The target is an acyl carrier protein from Streptomyces.

Target sequence: MATTRRETLEDLIHWRRDLPELRAALRRHTGPATVTFTRSHAAAALERTIAGLAIPSQLAAWTQAVHFEEDVDINDNDLDLLTQFLLELSTPELFTPVTLATCQHWLVRLRSTLDG

Starting nanobody, numbered sequentially along the chain: QVQLQESGGGLVQPGGSLRLSCAASGDILGLNVVGWYRQAPGHQRELVAVKLSEDRTVYTESVKGRFTISRDNARKMVYLQMNSLKPEDTAVYYCNALIRGLVDGERRSRHYWGQGTQVTVSS

Co-folded model of the target and the binder:
């Protein structure tokens, strides 16, 4: 059974595997593929971190991996919000440190329009 | 096919200047957030400058006052003017942009990255 690039990109945006494993898989599986990053993906990553299933530094590294991945589309309806999320959490040294408080703040922002 | 291509890198002495250019080509509806990142050997790619809007630009602390990001929307160009260059600025510089484009007739928005241009600052 082979893992495709699309499946690996899905694993990335859903954060289903450890980041080093995902990076290795993406290098092995080349070719055209596209997945779409949504506010649900961002919220799930924040919830994982708030629940203690990941630490803030792992969230920052994950966000950076998503941010740098060329084959990830950003959901058009939430373009500005998700772009800001990816930029700020991938670059905490220039914005706000990634902490539990930062995660809670972002989760509130992401949830404020999820019913929409 | 949407692509970003950097140019303008090279070898320069400390205190010198370089202007990096980034050309966006392909089936583009518009450029959104634009930026420059750099990566030195053995380091992670780091943000140098990002232009979030006409009124909002963020620079990494080590380049404030020395580097200026700008854009020409009509020509789909992004620039980085680098003055007072230091050996610490030596890196491969990557252009990045969130580009709204058409893929098979569908509107898609994603980050694009150039292949990089080497900047070397040494005496």
């Amino acid at each position: 059974m082979a893992t495709t690039r699309r499946e690996t990109l899905e694993d990335l945006i859903h954060w289903r595997r450890d980041l080093p494993e995902l990076r290795a898989a993406l290098r092995r599986h080349t070719g055209p593929a596209t997945v779409t990053f949504t506010r649900s993906h961002a919220a799930a990553a924040l919830e994982r971190t708030i629940a203690g299933l990941a630490i803030p530094s792992q969230l920052a590294a994950w966000t950076q991996a998503v941010h740098f991945e060329e084959d990830v589309d950003i959901n058009d309806n939430d373009l500005d919000l998700l772009t800001q999320f990816l930029l700020e959490l991938s670059t905490p040294e220039l914005f706000t440190p990634v902490t539990l408080a930062t995660c809670q703040h972002w989760l509130v922002r992401l949830r404020s329009t999820l019913d929409g | 096919q949407v692509q970003l291509q950097e140019s303008g890198g090279g070898l320069v002495q400390p205190g010198g200047s370089l202007r990096l250019s980034c050309a966006a080509s392909g089936d583009i509806l518009g450029l959104n957030v634009v930026g420059w990142y750099r990566q030195a050997p053995g380091h992670q790619r780091e943000l140098v400058a990002v232009k979030l809007s006409e009124d909002r630009t963020v620079y990494t602390e080590s380049v404030k006052g020395r580097f200026t990001i700008s854009r020409d929307n009509a020509r789909k160009m992004v620039y980085l003017q680098m003055n007072s260059l230091k050996p610490e600025d030596t890196a491969v510089y990557y252009c990045n942009a969130l580009i709204r484009g058409l893929v098979d007739g569908e509107r898609r928005s994603r980050h694009y990255w150039g292949q990089g241009t080497q900047v070397t600052v040494s005496s």

All structures and binding effects here are computed estimates that only experiments could confirm.

## Variant 1

Problem: The binder's N32, in CDR1, grazes target L79 and D80, while its L52, in CDR2, rests on target L87. Is the target predicted to be bound less tightly after N32K + L52I?

Solution: No, more tightly, and this becomes the parent sequence. K32 lies against L79 and forms a salt bridge with D80, I52 reaches target F95 as well as L87, and binder R100 pairs with target D76. Charge pairing and added hydrophobic contact may both help, but their shares cannot be separated.

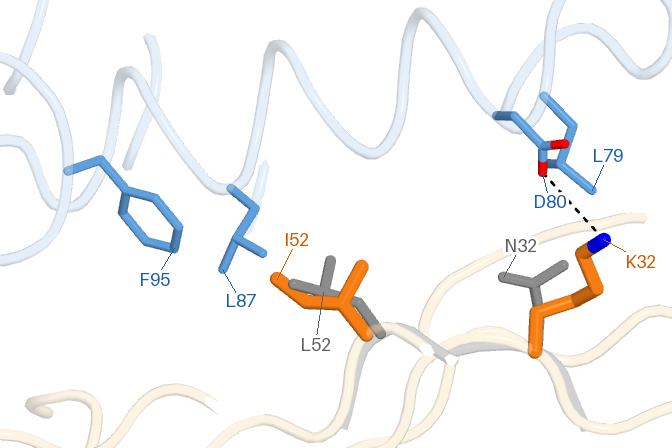
N32K + L52I beside target L79, D80, L87 and F95, with old side chains gray, new ones orange and target residues blue. Throughout, dashed lines are the polar contacts of just the one model drawn; the description keeps to bonds found in a majority of the models.

## Variant 2

Problem: Binder V58, in CDR2, packs against target L94 and F95. Where does V58F stand relative to the parent sequence in predicted binding?

Solution: Behind it. F58 keeps F95 but loses L94, suggesting that the ring fits this hydrophobic patch less well than compact valine.

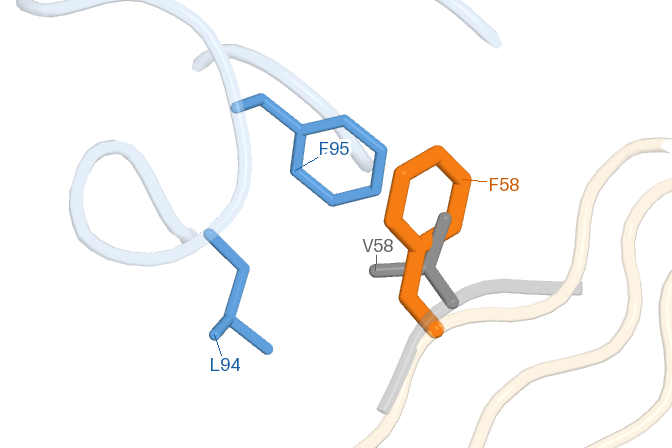
V58F with target L94 and F95.

## Variant 3

Problem: Binder R56, in CDR2, brushes target Q84, E88 and F95. Binder S109, in CDR3, pairs backbones with target I74, hydrogen-bonds to D76 and touches L79. Does R56Y + S109A reduce predicted affinity?

Solution: Yes. Y56 only skims E88 and F95, and A109 loses the D76 bond while keeping its other contacts. Removing a positive charge near E88 or a hydroxyl near D76 could be responsible.

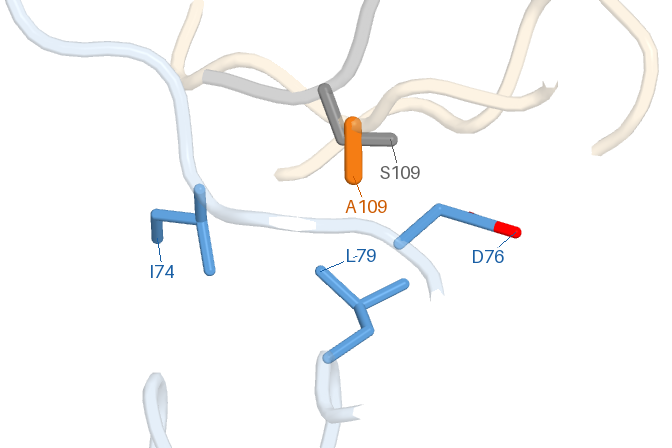
S109A with target I74, D76 and L79.

## Variant 4

Problem: Binder V33, in CDR1, sits against target T83. Is binding expected to loosen after V33T?

Solution: No, it stays about as tight, and the parent sequence is kept. The similarly shaped but more polar T33 hardly reaches T83, so this contact probably contributes little.

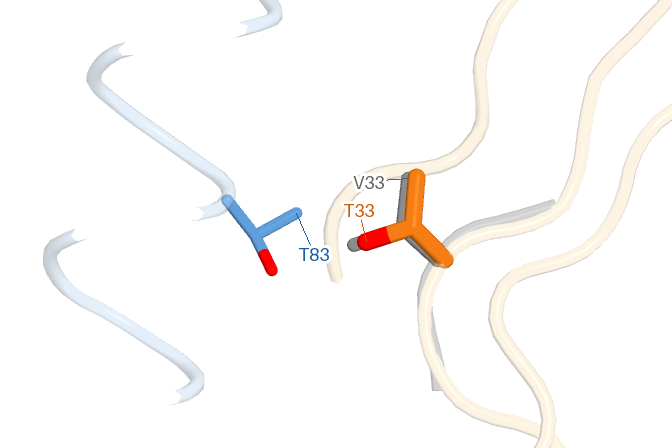
V33T with target T83.

## Variant 5

Problem: Binder V58 contacts target L94 and F95. How does V58L compare with the parent sequence in predicted binding?

Solution: It falls behind. Like phenylalanine, leucine retains F95 and gives up L94. Being hydrophobic seems insufficient here, as both larger side chains miss a contact that valine makes.

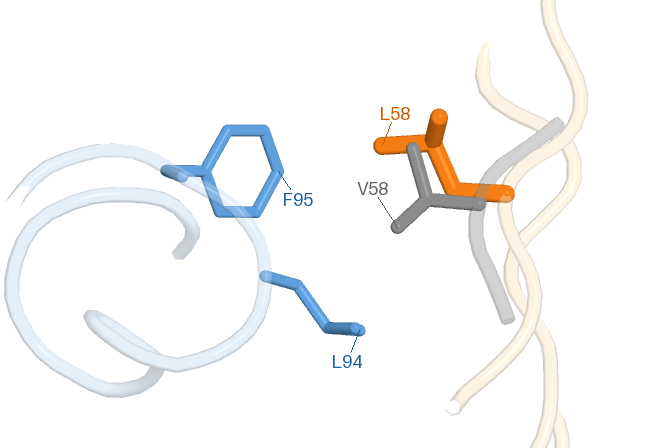
V58L with target L94 and F95.

## Variant 6

Problem: Binder H111, in CDR3, leans on target H67. Does H111F lower predicted affinity?

Solution: No, it raises it greatly, and this is the new parent sequence. F111 keeps H67 and adds target I74, T83 and L86, while binder R107 settles against target D76. The nonpolar ring probably fills a largely hydrophobic pocket that the smaller, polar histidine leaves unused.

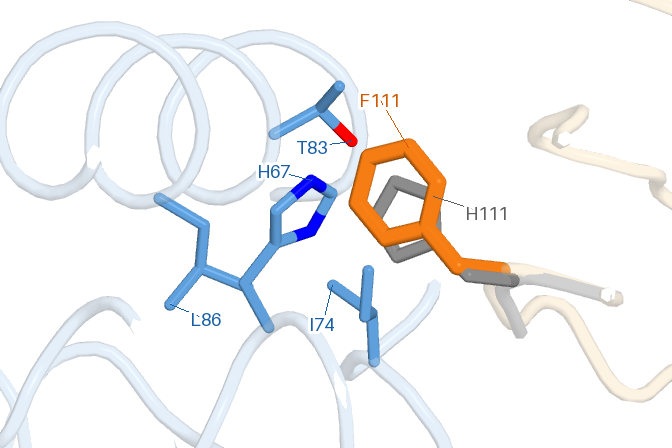
H111F with target H67, I74, T83 and L86.

## Variant 7

Problem: In CDR3, binder L98 packs against target L79 and T83, and binder S109 contacts target I74, D76 and L79. Is the target predicted to be held less tightly after L98R + S109Y?

Solution: Yes, far less tightly. R98 trades T83 for I74 and a hydrogen bond to the backbone of target V72. Y109 keeps serine's partners and adds a bond to target D73, but binder R45, R100 and R107 lose packing. A charge among hydrophobic residues or the extra bulk may outweigh the new bonds, though neither swap is isolated.

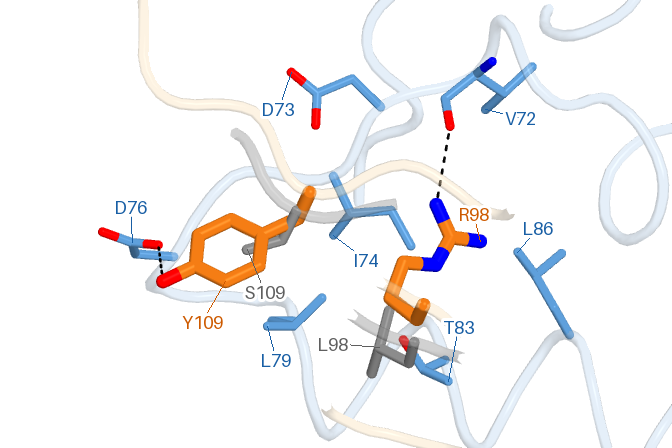
L98R + S109Y with target V72, D73, I74, D76, L79, T83 and L86.

## Variant 8

Problem: Binder R56 now forms a salt bridge with target E88, and binder L98 rests on target L79 and T83. Where does R56K + L98V stand against the parent sequence in predicted binding?

Solution: About level, so neither swap is kept. K56 makes no lasting target contact, while V98 preserves leucine's packing. Binder R100 gains contacts with target D76, and binder R110 loses target T34 and D71. The E88 bridge looks dispensable, although opposing effects could be cancelling.

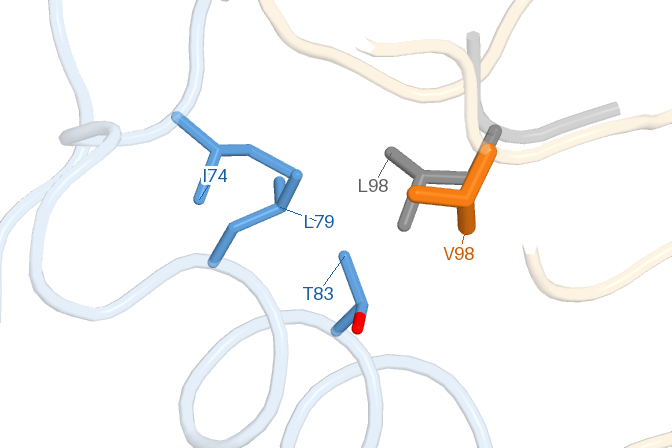
L98V with target I74, L79 and T83.

## Variant 9

Problem: Binder R107, in CDR3, lies against target D76. Does R107S reduce predicted affinity?

Solution: No, it leaves it about the same, and the parent sequence stands. S107 only grazes D76. The arginine forms no salt bridge there, which may be why its charge and length are not missed.

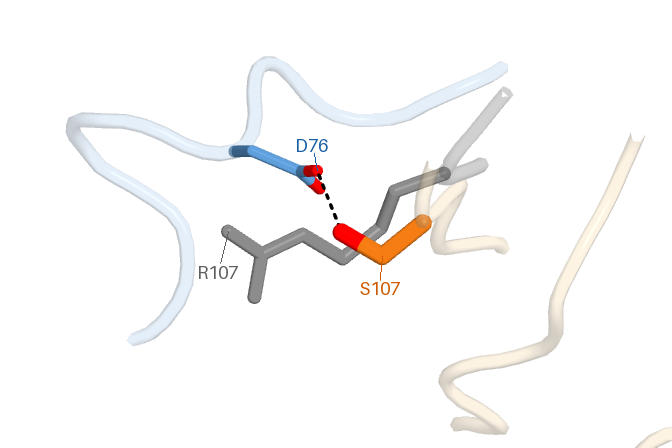
R107S with target D76.

## Variant 10

Problem: Binder S109 hydrogen-bonds to target D76, touches L79 and pairs backbones with I74. Is binding expected to weaken after S109A alone?

Solution: No, it is about as tight, and the swap is not adopted. Alanine loses the D76 bond but retains L79 and the backbone pairing, so the hydroxyl appears optional. This casts suspicion on R56Y in variant 3, though that variant had a different parent sequence.

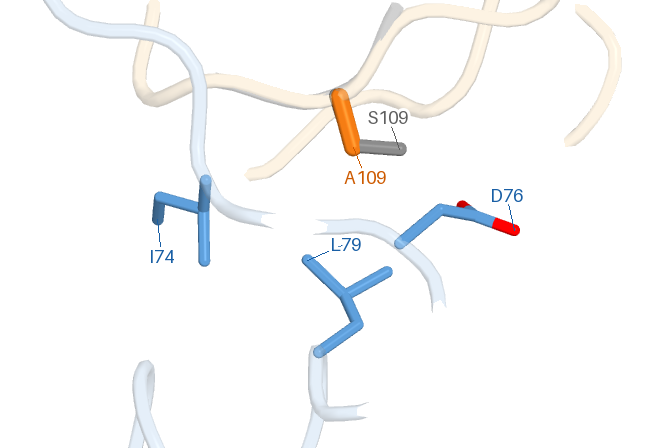
S109A with target I74, D76 and L79.

## Variant 11

Problem: Binder L98 contacts target L79 and T83. Where does L98I fall relative to the parent sequence in predicted binding?

Solution: Behind it. I98 touches the same residues, so the contacts do not explain the drop. Branching near the backbone is not a sufficient explanation either, since valine shares it and was tolerated alongside R56K.

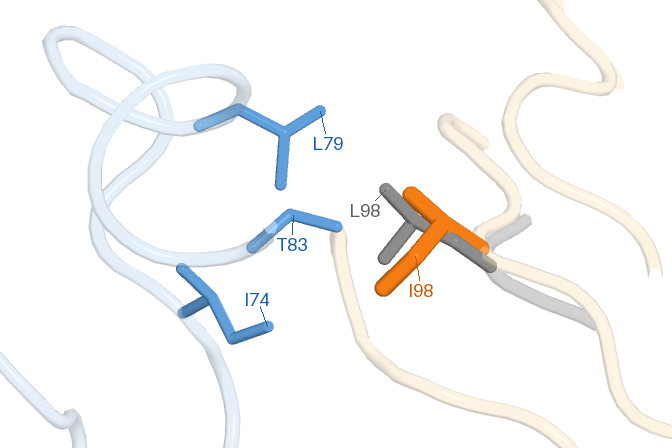
L98I with target I74, L79 and T83.

## Variant 12

Problem: Binder R107 rests on target D76. Binder R110, also in CDR3, forms salt bridges with target D71 and D73 and hydrogen bonds with T34 and the E70 backbone. Does R107W + R110N lower predicted affinity?

Solution: Yes, sharply. W107 finds no steady partner. N110 hydrogen-bonds to D73 and the backbones of E70 and V72, but loses T34 and the salt bridges. Since position 107 tolerates serine, removing R110's charge from this acidic stretch is the likelier cause, although tryptophan could carry its own cost.

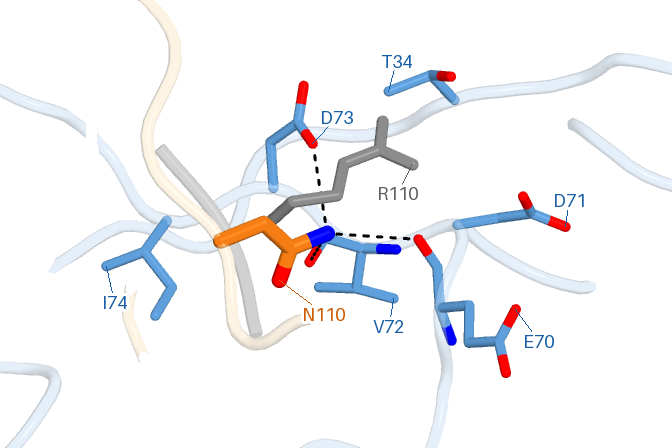
R110N with target T34, E70, D71, V72, D73 and I74.

## Variant 13

Problem: Binder F111 nestles among target H67, I74, T83 and L86. Is the target predicted to be bound less tightly after F111Y?

Solution: Yes. Y111 keeps those contacts and even hydrogen-bonds to the T83 backbone. That bond may not repay the cost of taking a hydroxyl out of water and fitting it into a mostly nonpolar pocket.

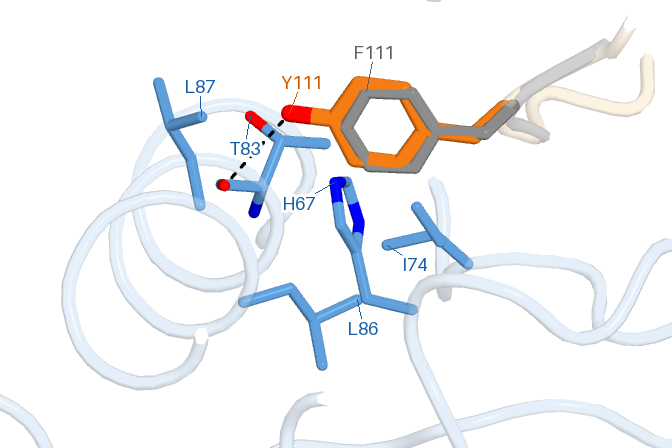
F111Y with target H67, I74, T83, L86 and L87.

## Variant 14

Problem: Binder K32 touches target L79 and pairs with D80, while binder F111 contacts target H67, I74, T83 and L86. How does K32N + F111H compare with the parent sequence in predicted binding?

Solution: It falls far behind. N32 makes a hydrogen bond to D80 in place of the salt bridge and leaves L79, and H111 retreats to H67 alone. Variant 6 suggests that vacating the pocket could explain much of the loss, leaving lysine's own value uncertain.

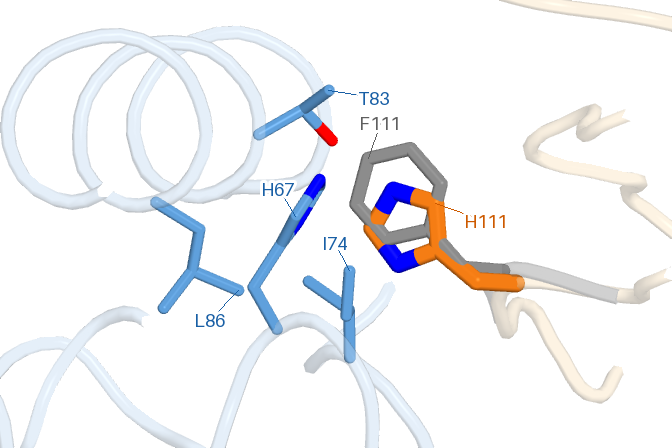
F111H with target H67, I74, T83 and L86.

## Variant 15

Problem: Binder R107 packs against target D76. Does R107G reduce predicted affinity?

Solution: No, it is essentially unchanged, and the parent sequence remains. G107 scarcely meets D76, and a few nearby contacts lapse, including binder S109's bond to D76. As with serine, the result suggests that the arginine side chain adds little.

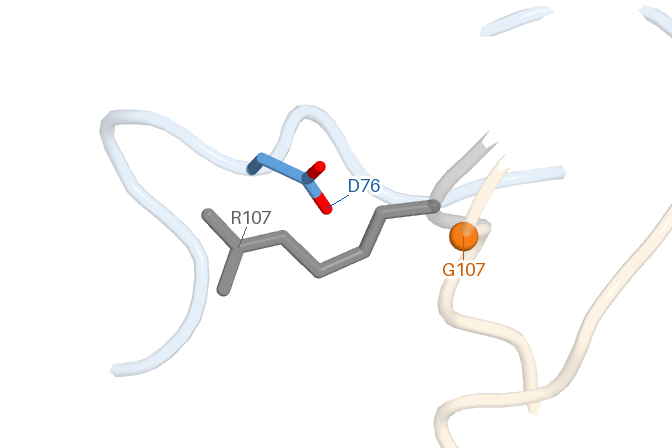
R107G with target D76.

## Variant 16

Problem: Binder V50, in CDR2, rests on target L87, and binder F111 sits among target H67, I74, T83 and L86. Is binding expected to loosen after V50L + F111Y?

Solution: Yes, by a large margin. L50 adds target F95, but binder I52 loses L87, and Y111 exchanges T83 and L86 for L87. Tyrosine is already unfavorable alone, and the larger leucine may add crowding around L87.

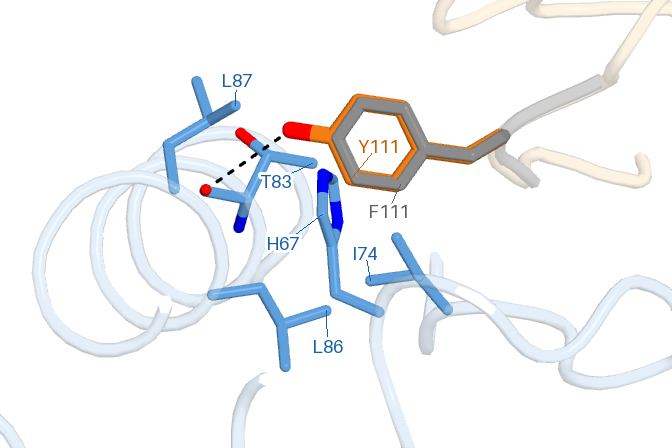
F111Y with target H67, I74, T83, L86 and L87.

## Variant 17

Problem: Binder Y59, in CDR2, only brushes target L94. Where does Y59F stand relative to the parent sequence in predicted binding?

Solution: About level, so tyrosine stays. F59 is just as peripheral, and the hydroxyl apparently does little for the interface.

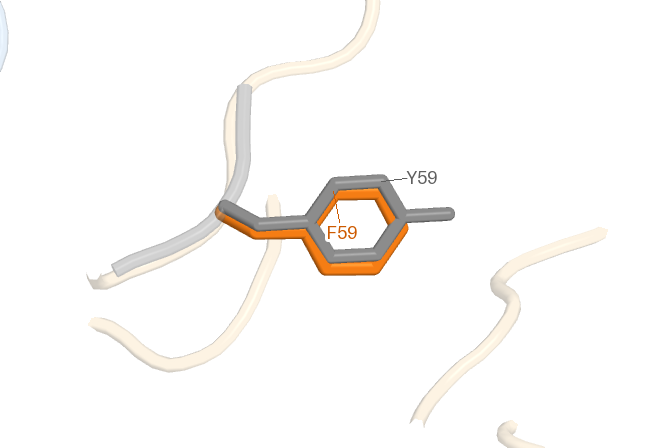
Y59F, with no target residue close enough to be drawn.

## Variant 18

Problem: Binder L98 packs against target L79 and T83, and binder R110 engages target T34, E70, D71 and D73. Does L98I + R110N lower predicted affinity?

Solution: Yes, greatly. The modelled complex is too uncertain to describe new contacts. L98I is unfavorable alone and R110N also appears in the large drop of variant 12, so both may contribute.

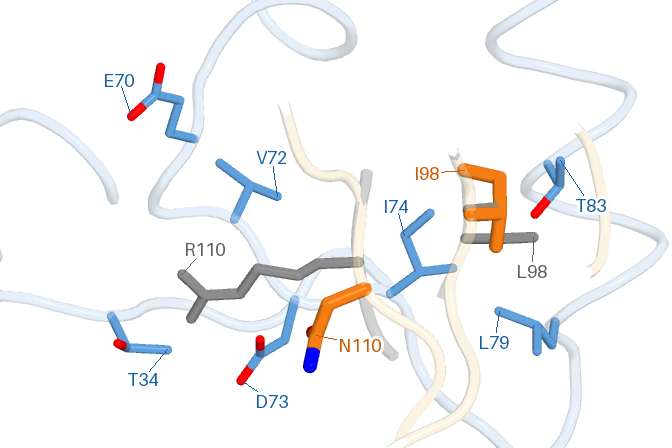
L98I + R110N laid onto the parent sequence's pose, with target T34, E70, V72, D73, I74, L79 and T83.

## Variant 19

Problem: Binder R108, in CDR3, lies against target D73 and forms a salt bridge with it. Is the target predicted to be held less tightly after R108H?

Solution: No, about equally tightly, and the swap is not kept. H108 still packs against D73 and hydrogen-bonds to it. A polar contact may suffice because binder R110 also pairs with that aspartate.

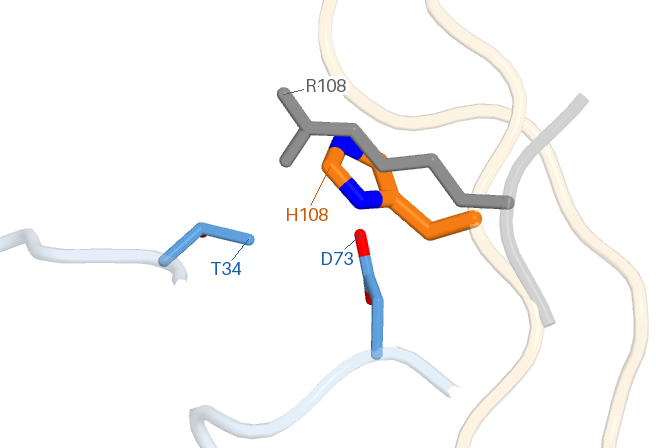
R108H with target T34 and D73.

## What the predictions favor

The best design carries N32K + L52I + H111F. Its interface is confidently modelled, and it is predicted to bind far better than the starting nanobody.

Final sequence: QVQLQESGGGLVQPGGSLRLSCAASGDILGLKVVGWYRQAPGHQRELVAVKISEDRTVYTESVKGRFTISRDNARKMVYLQMNSLKPEDTAVYYCNALIRGLVDGERRSRFYWGQGTQVTVSS

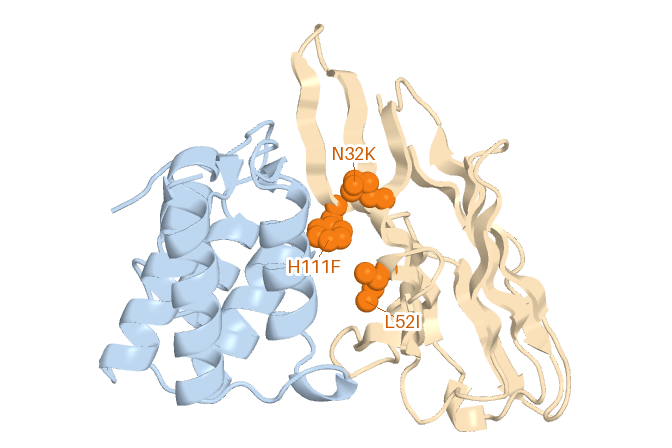
The final complex, with the target pale blue, the binder pale orange and side chains that differ from the start as orange spheres.

The predictions most clearly favor phenylalanine at binder position 111, in the pocket formed by target H67, I74, T83 and L86. They also favor compact valine at 58 against target L94 and F95, and leucine at 98 against target L79 and T83. Binder K32 and I52 help as a pair, facing target D80 and the L87 and F95 patch respectively.

Along the target's acidic stretch, arginine at binder 110 appears important for pairing with D71 and D73, though it is never swapped alone. The backbone of binder 109 pairs with target I74, with either serine or alanine serving. Binder framework residues Y37, R45, L47 and W113 also contact the target but are untested, while positions 33, 59, 107 and 108 tolerate the swaps tried.

The predictions argue against polar rings at binder 111, larger side chains at 58, isoleucine at 98 and, less certainly, arginine at 98 or loss of the charge at 110. Overall, they favor closely fitted nonpolar side chains on this target's hydrophobic surface, with selected positive charges beside its aspartates.